User: The target is serine O-acetyltransferase from Aeromicrobium.

Target sequence: MPSDSRATFSTLVSSDLARYVGREAPWWTALPRGLSRPGLWATLVVRAQQRLHARGHRRAAALLRGVGVVTVGIDVDAGAQIGPGVWFEHPVGVVIGNGVVVGSGATLAQGVTLGVRQSLATSAADFPVLGDDVFVGARASVLGAVTVGDGAVVAAHSLVLDDVTPGATVVGVPARPVG

Starting nanobody sequence: EVQLVESGGGVVQPGGSLRLSCAASGFSIDYFILHWVRQAPGKGPEWVSSIFRGGRNALYADSVKGRFTISRDNSKNTLYLQMNSLRPEDTALYYCARTLRPPRSPDDYLSIIDYSSQGTLVTVSS

The predicted pose of the binder on its target:
């Protein structure tokens, strides 16, 4: 239904917008505000492409994915499921694969990769699942069939190949828990 | 106007229980990670517990694990702390707080708070 569709989109956009302005604001203000905030622009593109994809408009969704790449350097597959309130600190170089799931309130820094390797022919073809309120630091990679628990912190430049327990901080290549 | 107002503090015997409430107004708690922080007399603030936006998982300081339970009721815009098996060292001013992002390091919990309440006193004495 149009009202249900609008409420879901407007709820996602409102949640995203709150991350950038630090308070609740009407969802329709996201577009003018996004013209000067690359991360907010990136979230608008992602939400729009995913809405178009869900409605069967694959060509339009692919065009918006291209707009994200050209304008702010973000490359998010339309099949990715990204919860409300996502914050792209700097969208440049963020790549999110088709089967990735990210919970609510995630913070993703520049150059983050969430995906799988196509060359892995085994069960490692599964995509990562990230929980609520995760932080993924600059140029970190989360690859394969791993779960990153709620509130986990992935430090900059880390390579996550194993599950991360809720609230844990992981660092390194390969990433290991600290503390 | 953004407000967080606590209630439920008081004097209790060791081994007793209290339930703190923190009612939010002027904003929806749906958009925030919520925390309880305490400050004992003559000491600095100490992080107690956090609950993530989904409510599925919470974190606790080691000193309170197994005794305290944080919860949130988004429909009532309210945060709770159930404190059981209270000890004299739990005596402190307890306040609630919000943040938009998770901490980036284990020491980041207090530094990322963007709004906090005034606090309610909990005294545990025999």
């Amino acid at each position: 239904m149009p009202s249900d569709s609008r409420a879901t989109f407007s709820t996602l956009v409102s949640s995203d917008l709150a991350r950038y302005v630090g308070r609740e604001a009407p969802w329709w203000t996201a577009l003018p505000r996004g013209l000067s905030r690359p991360g907010l622009w990136a979230t608008l593109v992602v939400r729009a492409q995913q809405r178009l994809h869900a409605r069967g408009h694959r060509r339009a969704a692919a065009l918006l994915r291209g707009v994200g790449v050209v304008t702010v350097g973000i490359d998010v597959d339309a099949g990715a499921q990204i919860g409300p309130g996502v914050w792209f600190e700097h969208p440049v170089g963020v790549v999110i694969g088709n089967g990735v799931v990210v919970g609510s309130g995630a913070t993703l820094a520049q150059g983050v990769t969430l995906g799988v390797r196509q060359s892995l022919a085994t069960s490692a073809a599964d995509f990562p699942v990230l929980g609520d309120d995760v932080f993924v630091g600059a140029r970190a990679s989360v690859l394969g069939a791993v779960t990153v628990g709620d509130g986990a912190v992935v430090a900059a430049h880390s390579l996550v190949l194993d599950d991360v327990t809720p609230g844990a901080t992981v660092v390194g290549v390969p990433a290991r828990p600290v503390g | 106007e953004v407000q967080l107002v606590e209630s439920g503090g008081g004097v209790v015997q060791p081994g007793g229980s209290l339930r703190l409430s923190c009612a939010a107004s002027g904003f929806s708690i749906d958009y925030f990670i919520l925390h309880w922080v305490r400050q004992a007399p003559g000491k600095g603030p100490e992080w107690v517990s956090s609950i993530f936006r989904g409510g599925r998982n919470a974190l606790y300081a080691d000193s309170v694990k197994g005794r305290f339970t944080i919860s949130r009721d988004n429909s009532k815009n309210t945060l709770y702390l159930q404190m059981n098996s209270l000890r004299p060292e739990d005596t402190a001013l307890y306040y609630c707080a919000r943040t938009l992002r998770p901490p980036r390091s284990p020491d980041d919990y207090l530094s990322i708070i963007d709004y906090s309440s005034q606090g309610t006193l909990v005294t545990v004495s025999s």

All structures and binding outcomes here are computed predictions, not measurements.

The first mutant is Y31→L + P102→H. Binder Y31 rests against target S15, A18 and E24, and binder P102 against target D133, V134 and F135. Going by predicted binding, would I regret ordering it?

Reply: No, predicted binding improves, and both changes carry forward. L31 keeps target S15 and E24 but lets go of A18. H102 lies against target G151 and V153 and hydrogen-bonds to the G151 backbone. That bond may help, though the effects of the two changes cannot be separated.

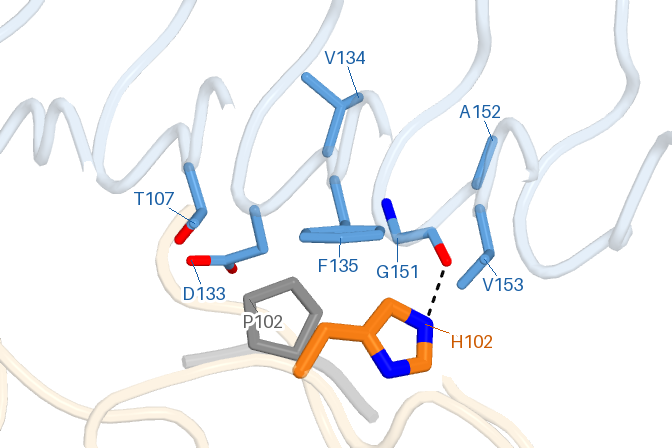
P102→H near target D133, F135, G151 and V153, with the old side chain gray, the new one orange and target residues blue. Only one of the repeated predictions is pictured each time, with dashes for its possible hydrogen bonds; some don't hold up in repeat predictions, and the text doesn't count them.

User: Binder L31 touches target S15 and E24, while binder R101 only grazes target R19 and W87. Is L31→Q + R101→N tolerated without loss of predicted affinity?

Reply: Yes, and predicted affinity even improves greatly, making this the best design so far. Q31 only brushes target S15 and E24, and binder S28 loses its backbone hydrogen bond to E24. N101, however, hydrogen-bonds to target R19 and sits against W87. A neutral amide plausibly suits that arginine better than another positive charge does, although Q31 may contribute too.

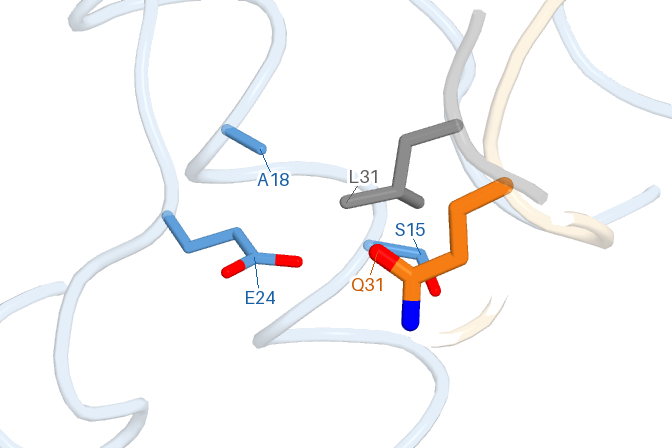
L31→Q beside target S15, A18 and E24.

User: Binder R53 lies against target S104, G105 and D133, with a salt bridge and a backbone hydrogen bond to D133, but is near the like-charged target R19. Binder N101 contacts R19 and W87. R53→N + N101→T would impair recognition. True?

Reply: True, modelled recognition is severely impaired, and neither change is kept. The mutant cannot be placed reliably on the target, so its contacts are unknown. Losing the salt bridge is a likely cause, possibly compounded by losing the amide at 101.

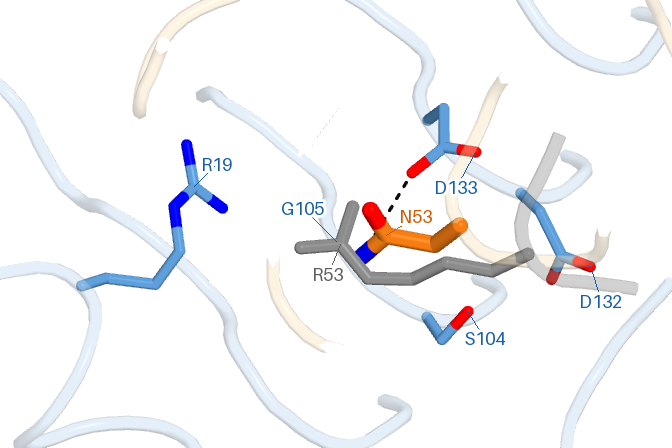
R53→N near target R19, S104, G105 and D133.

User: Characterise the predicted outcome of R53→H + G54→H. Binder R53 pairs with target D133, and binder G54 makes a backbone hydrogen bond to target D132.

Reply: Predicted binding is far weaker, so the pair is dropped. No dependable bound arrangement emerges. Histidine is shorter than arginine and mostly uncharged, so it probably serves the aspartate poorly, and bulk at 54 may also disturb the binder's loop.

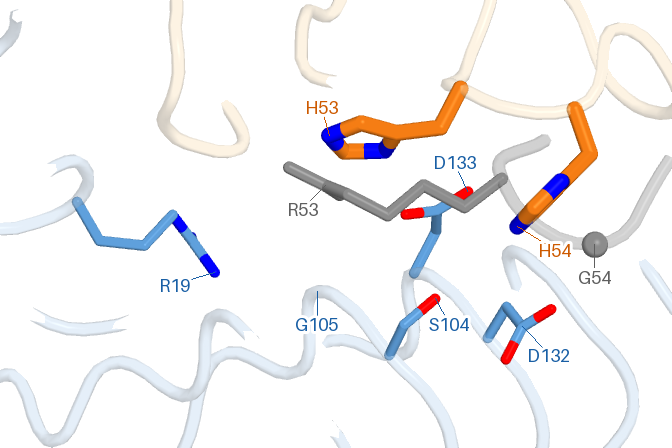
R53→H + G54→H near target R19, D132 and D133.

User: Binder Q31 skims target S15 and E24, and binder N101 hydrogen-bonds to target R19 while touching W87. Is Q31→T + N101→Q something I'd regret ordering?

Reply: Probably; computed binding is worse than for the best design so far. T31 is just as loosely engaged, while Q101 keeps target W87 but loses the bond to R19. Glutamine's extra methylene may carry the amide out of position.

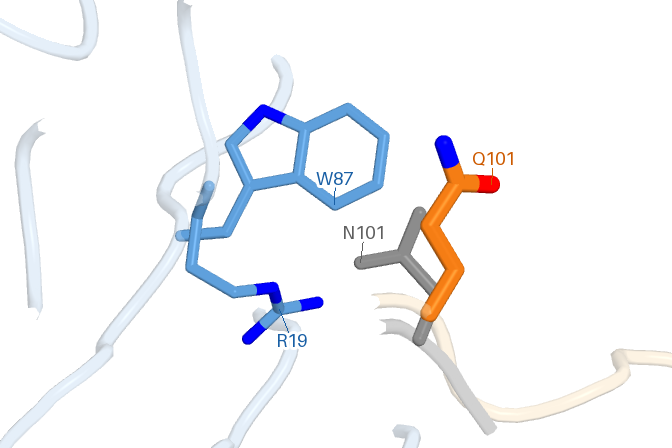
N101→Q beside target R19 and W87.

User: Binder R56 forms salt bridges with target D132 and D150, and binder N57 leans on target D150 and P166. Does predicted affinity survive R56→K + N57→T?

Reply: No, some predicted affinity is lost, and the best design so far stands. T57 hydrogen-bonds to target D150 but leaves P166, and K56 hardly reaches either aspartate. Charge alone seems insufficient: arginine's broad guanidinium group can span neighbouring carboxylates more easily than lysine's single amine.

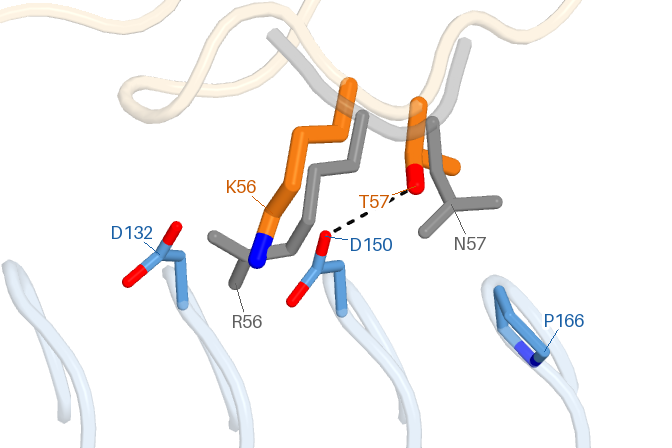
R56→K + N57→T with target D132, D150 and P166.

User: G54→K + N57→H replaces the binder glycine bonded to target D132 and the asparagine against target D150 and P166. Is it true that this would impair recognition?

Reply: Yes, recognition is expected to suffer, so neither change stays. H57 retains both neighbours and adds a hydrogen bond to target D150. K54 touches target D132 without the backbone bond, and binder L100 loses target A18. Glycine's flexibility may be what permits that backbone bond.

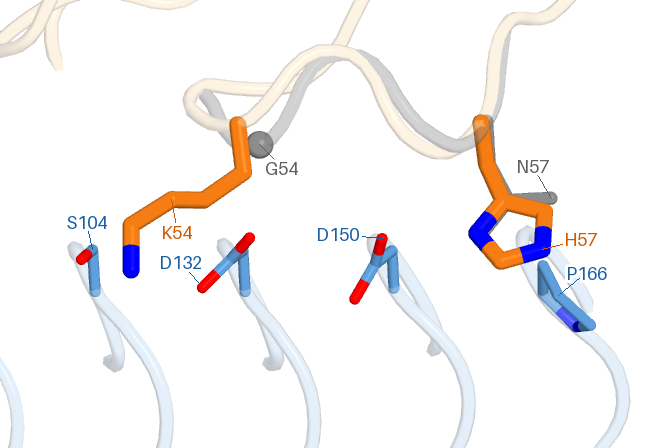
G54→K + N57→H with target D132, D150 and P166.

User: How would you characterise R53→Y + R56→K? Binder R53 bridges to target D133, and binder R56 to target D132 and D150.

Reply: Modelled binding is heavily impaired, and both arginines stay. The mutant's placement is too uncertain to read contacts from. Tyrosine cannot supply a positive charge and lysine may engage the aspartates poorly, so the hold on this acidic patch probably weakens at both positions.

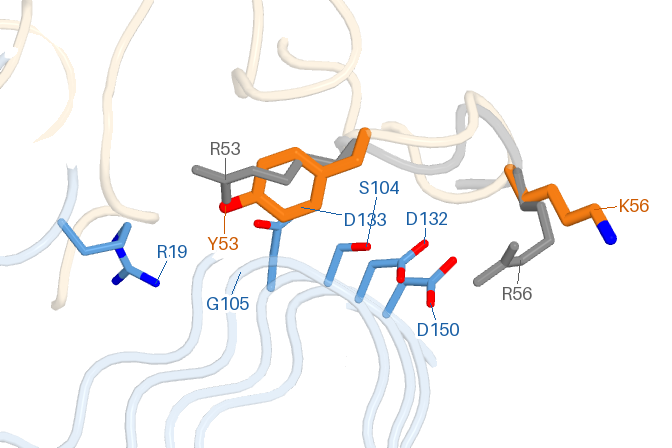
R53→Y + R56→K laid onto the earlier design's pose, near target D132, D133 and D150.

User: Binder F27 makes only glancing contact with target E24, while binder R53 holds target D133. Would I regret ordering F27→D + R53→Q?

Reply: Probably; predicted binding falls far below the best design so far, with no trustworthy model of the complex. Glutamine can hydrogen-bond but cannot form a salt bridge. D27 might also repel target E24 or unsettle the binder's own loop.

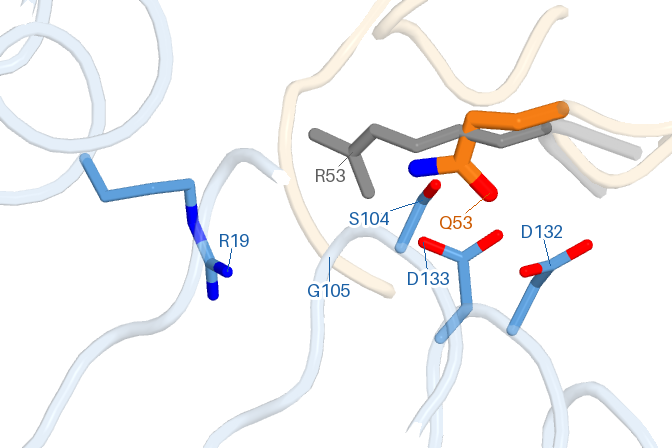
R53→Q overlaid on the earlier design's pose, near target S104, G105 and D133.

User: Binder I33 and R53 both press against target D133. Is I33→L + R53→G tolerated with predicted affinity intact?

Reply: No, expected affinity drops sharply, and the mutant is set aside. Again its position on the target is unresolved. Glycine removes both the charge and the packing of arginine. Every mutant lacking R53 has fared this way, which points to that residue, although each carries a second change.

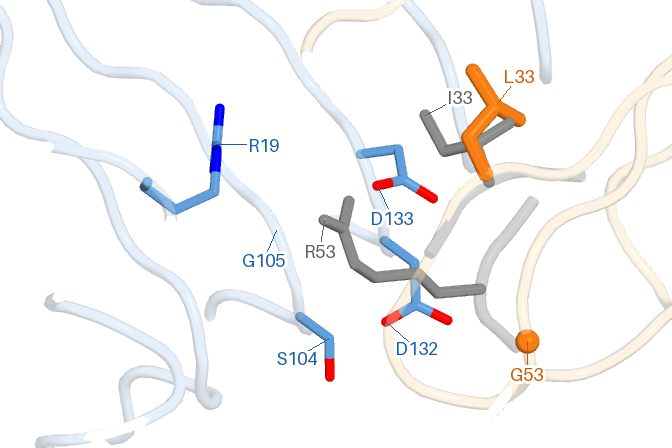
I33→L + R53→G superimposed on the earlier design's pose, near target D132 and D133.

User: Binder H102 touches target G151 and hydrogen-bonds to its backbone, while binder S105 has no consistent target contact. H102→P + S105→G would impair recognition. True?

Reply: Not true; predicted recognition improves greatly, and this becomes the best design so far. P102 settles against target D133, and binder G105 brushes target V153 and T169. Elsewhere, binder L59 gains contact with target G167, and binder P106 with target T169. Proline's rigidity and glycine's freedom may together let the loop seat better. The first mutant improved while losing this proline, so its value may depend on context.

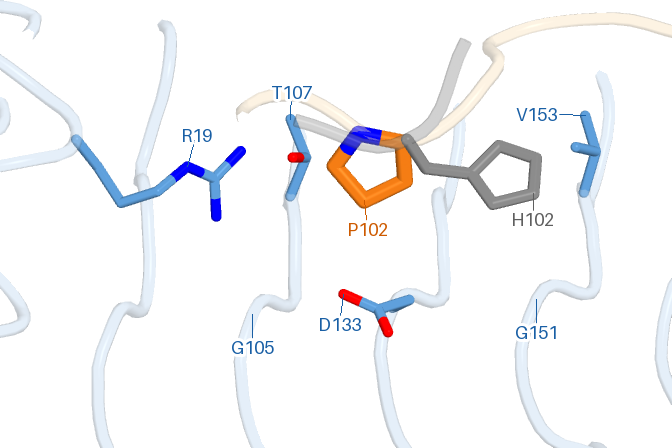
H102→P near target D133, G151 and V153.

User: Characterise Q31→Y + N101→D on that design. Binder Q31 lightly touches target S15, A18 and E24, and binder N101 hydrogen-bonds to target R19 and rests on W87.

Reply: Computed binding is impaired, so Q31 and N101 remain. Y31 lies against target S15, A18 and E24 and hydrogen-bonds to E24. D101 forms a salt bridge with target R19 and keeps W87, and binder N57 gains a hydrogen bond to target D150. These contacts look favorable and do not explain the result.

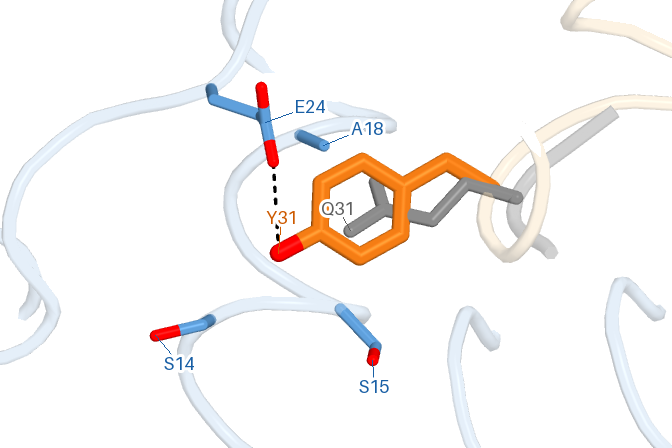
Q31→Y beside target S15, A18 and E24.

User: Binder L100 sits against target R19 and G22. Binder R104 forms a salt bridge with target E89 and lies on F135. Is L100→I + R104→Y an order I'd regret?

Reply: Probably; predicted binding gets much worse, and neither change is kept. I100 adds target A18 and a backbone hydrogen bond to R19. Y104 keeps target F135 but trades the E89 salt bridge for a hydrogen bond. Binder L59, P102 and P106 lose their packing on the target, suggesting that the lost charge or the branched isoleucine shifts how the binder sits.

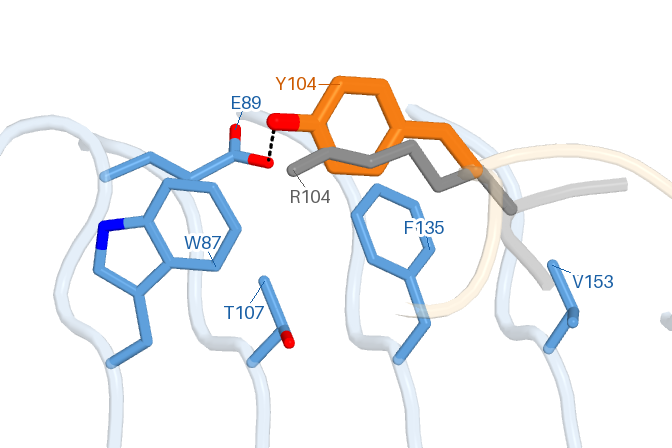
R104→Y near target W87, E89 and F135.

User: Binder R56 pairs with target D132 and D150, and binder G105 grazes target V153 and T169. Is R56→N + G105→R tolerated at no cost in predicted affinity?

Reply: No, modelled affinity is far below that of the best design so far. N56 scarcely reaches target D150 and R105 finds no lasting partner, though binder N57 gains a hydrogen bond to D150. The lost salt bridges are a likely cause, perhaps along with the loss of glycine's flexibility.

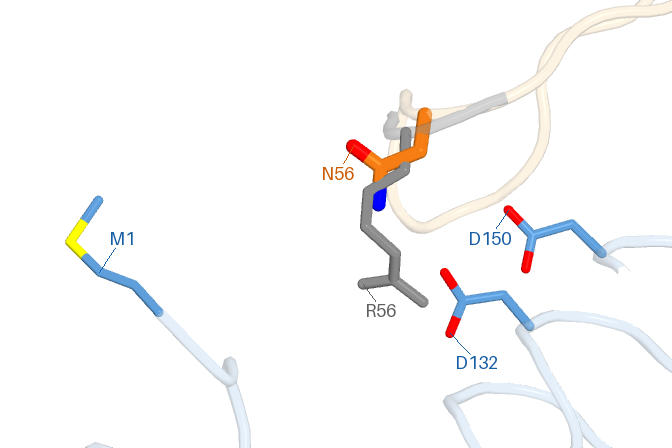
R56→N near target D132 and D150.

User: Binder F52 nestles against target D133, D150 and G151, while binder Y109 skims target G151 and G167. F52→Y + Y109→L would impair recognition. True?

Reply: True, predicted recognition is much poorer, and the pair is dropped. Y52 keeps the same neighbours, and L109 has no stable target contact. Binder L59, L100 and N101 lose their packing on target G167, R19 and W87, respectively. The added hydroxyl may crowd the interface, or Y109 may support the binder's long loop.

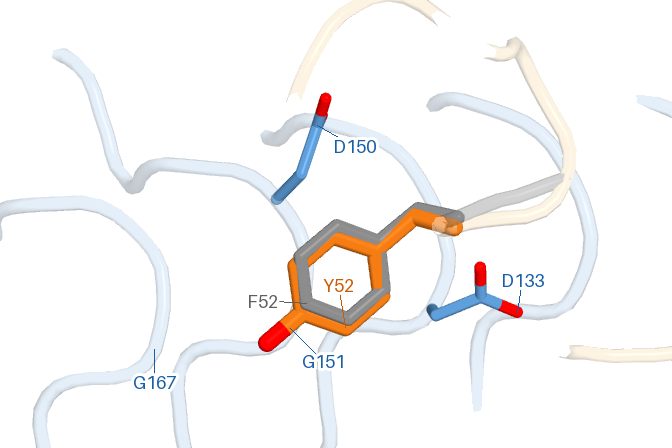
F52→Y among target D133, D150 and G151.

User: Which design is best overall, and what does this target want from a binder?

Reply: The best is the start with Y31→Q + R101→N + S105→G, and it is predicted to bind far better than the start.

Its sequence: EVQLVESGGGVVQPGGSLRLSCAASGFSIDQFILHWVRQAPGKGPEWVSSIFRGGRNALYADSVKGRFTISRDNSKNTLYLQMNSLRPEDTALYYCARTLNPPRGPDDYLSIIDYSSQGTLVTVSS

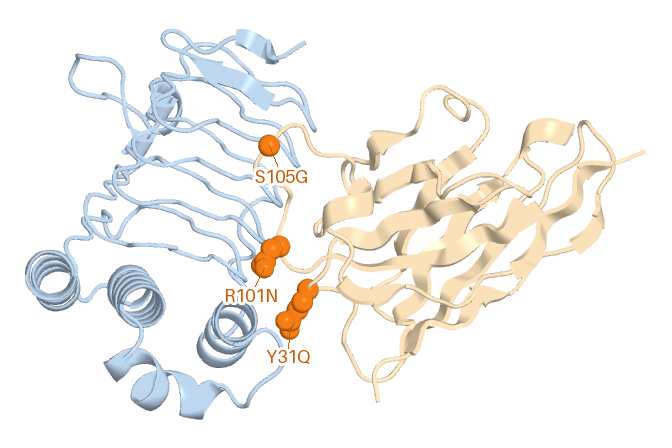
The whole final complex, with the target pale blue, the binder pale orange and side chains that differ from the start as orange spheres.

The predictions favor arginines facing the target's acidic loops: binder R53 at target D133, R56 across target D132 and D150, and R104 at target E89 and F135. Near target R19 and W87, they favor a short, neutral asparagine at binder position 101. Around these polar anchors, binder I33, F52, L59, L100, P102 and P106 supply nonpolar packing, and N57 rests on target D150 and P166. Glycine appears to suit binder positions 54 and 105, while position 31 seems to need little contact.

They argue against replacing those arginines, even with lysine at 56, against bulk at the glycines, and against a longer or charged side chain at 101. Conservative-looking swaps and extra hydrogen bonds are no assurance of better predicted binding. Since every mutant pairs two changes, each of these single-position preferences remains an inference.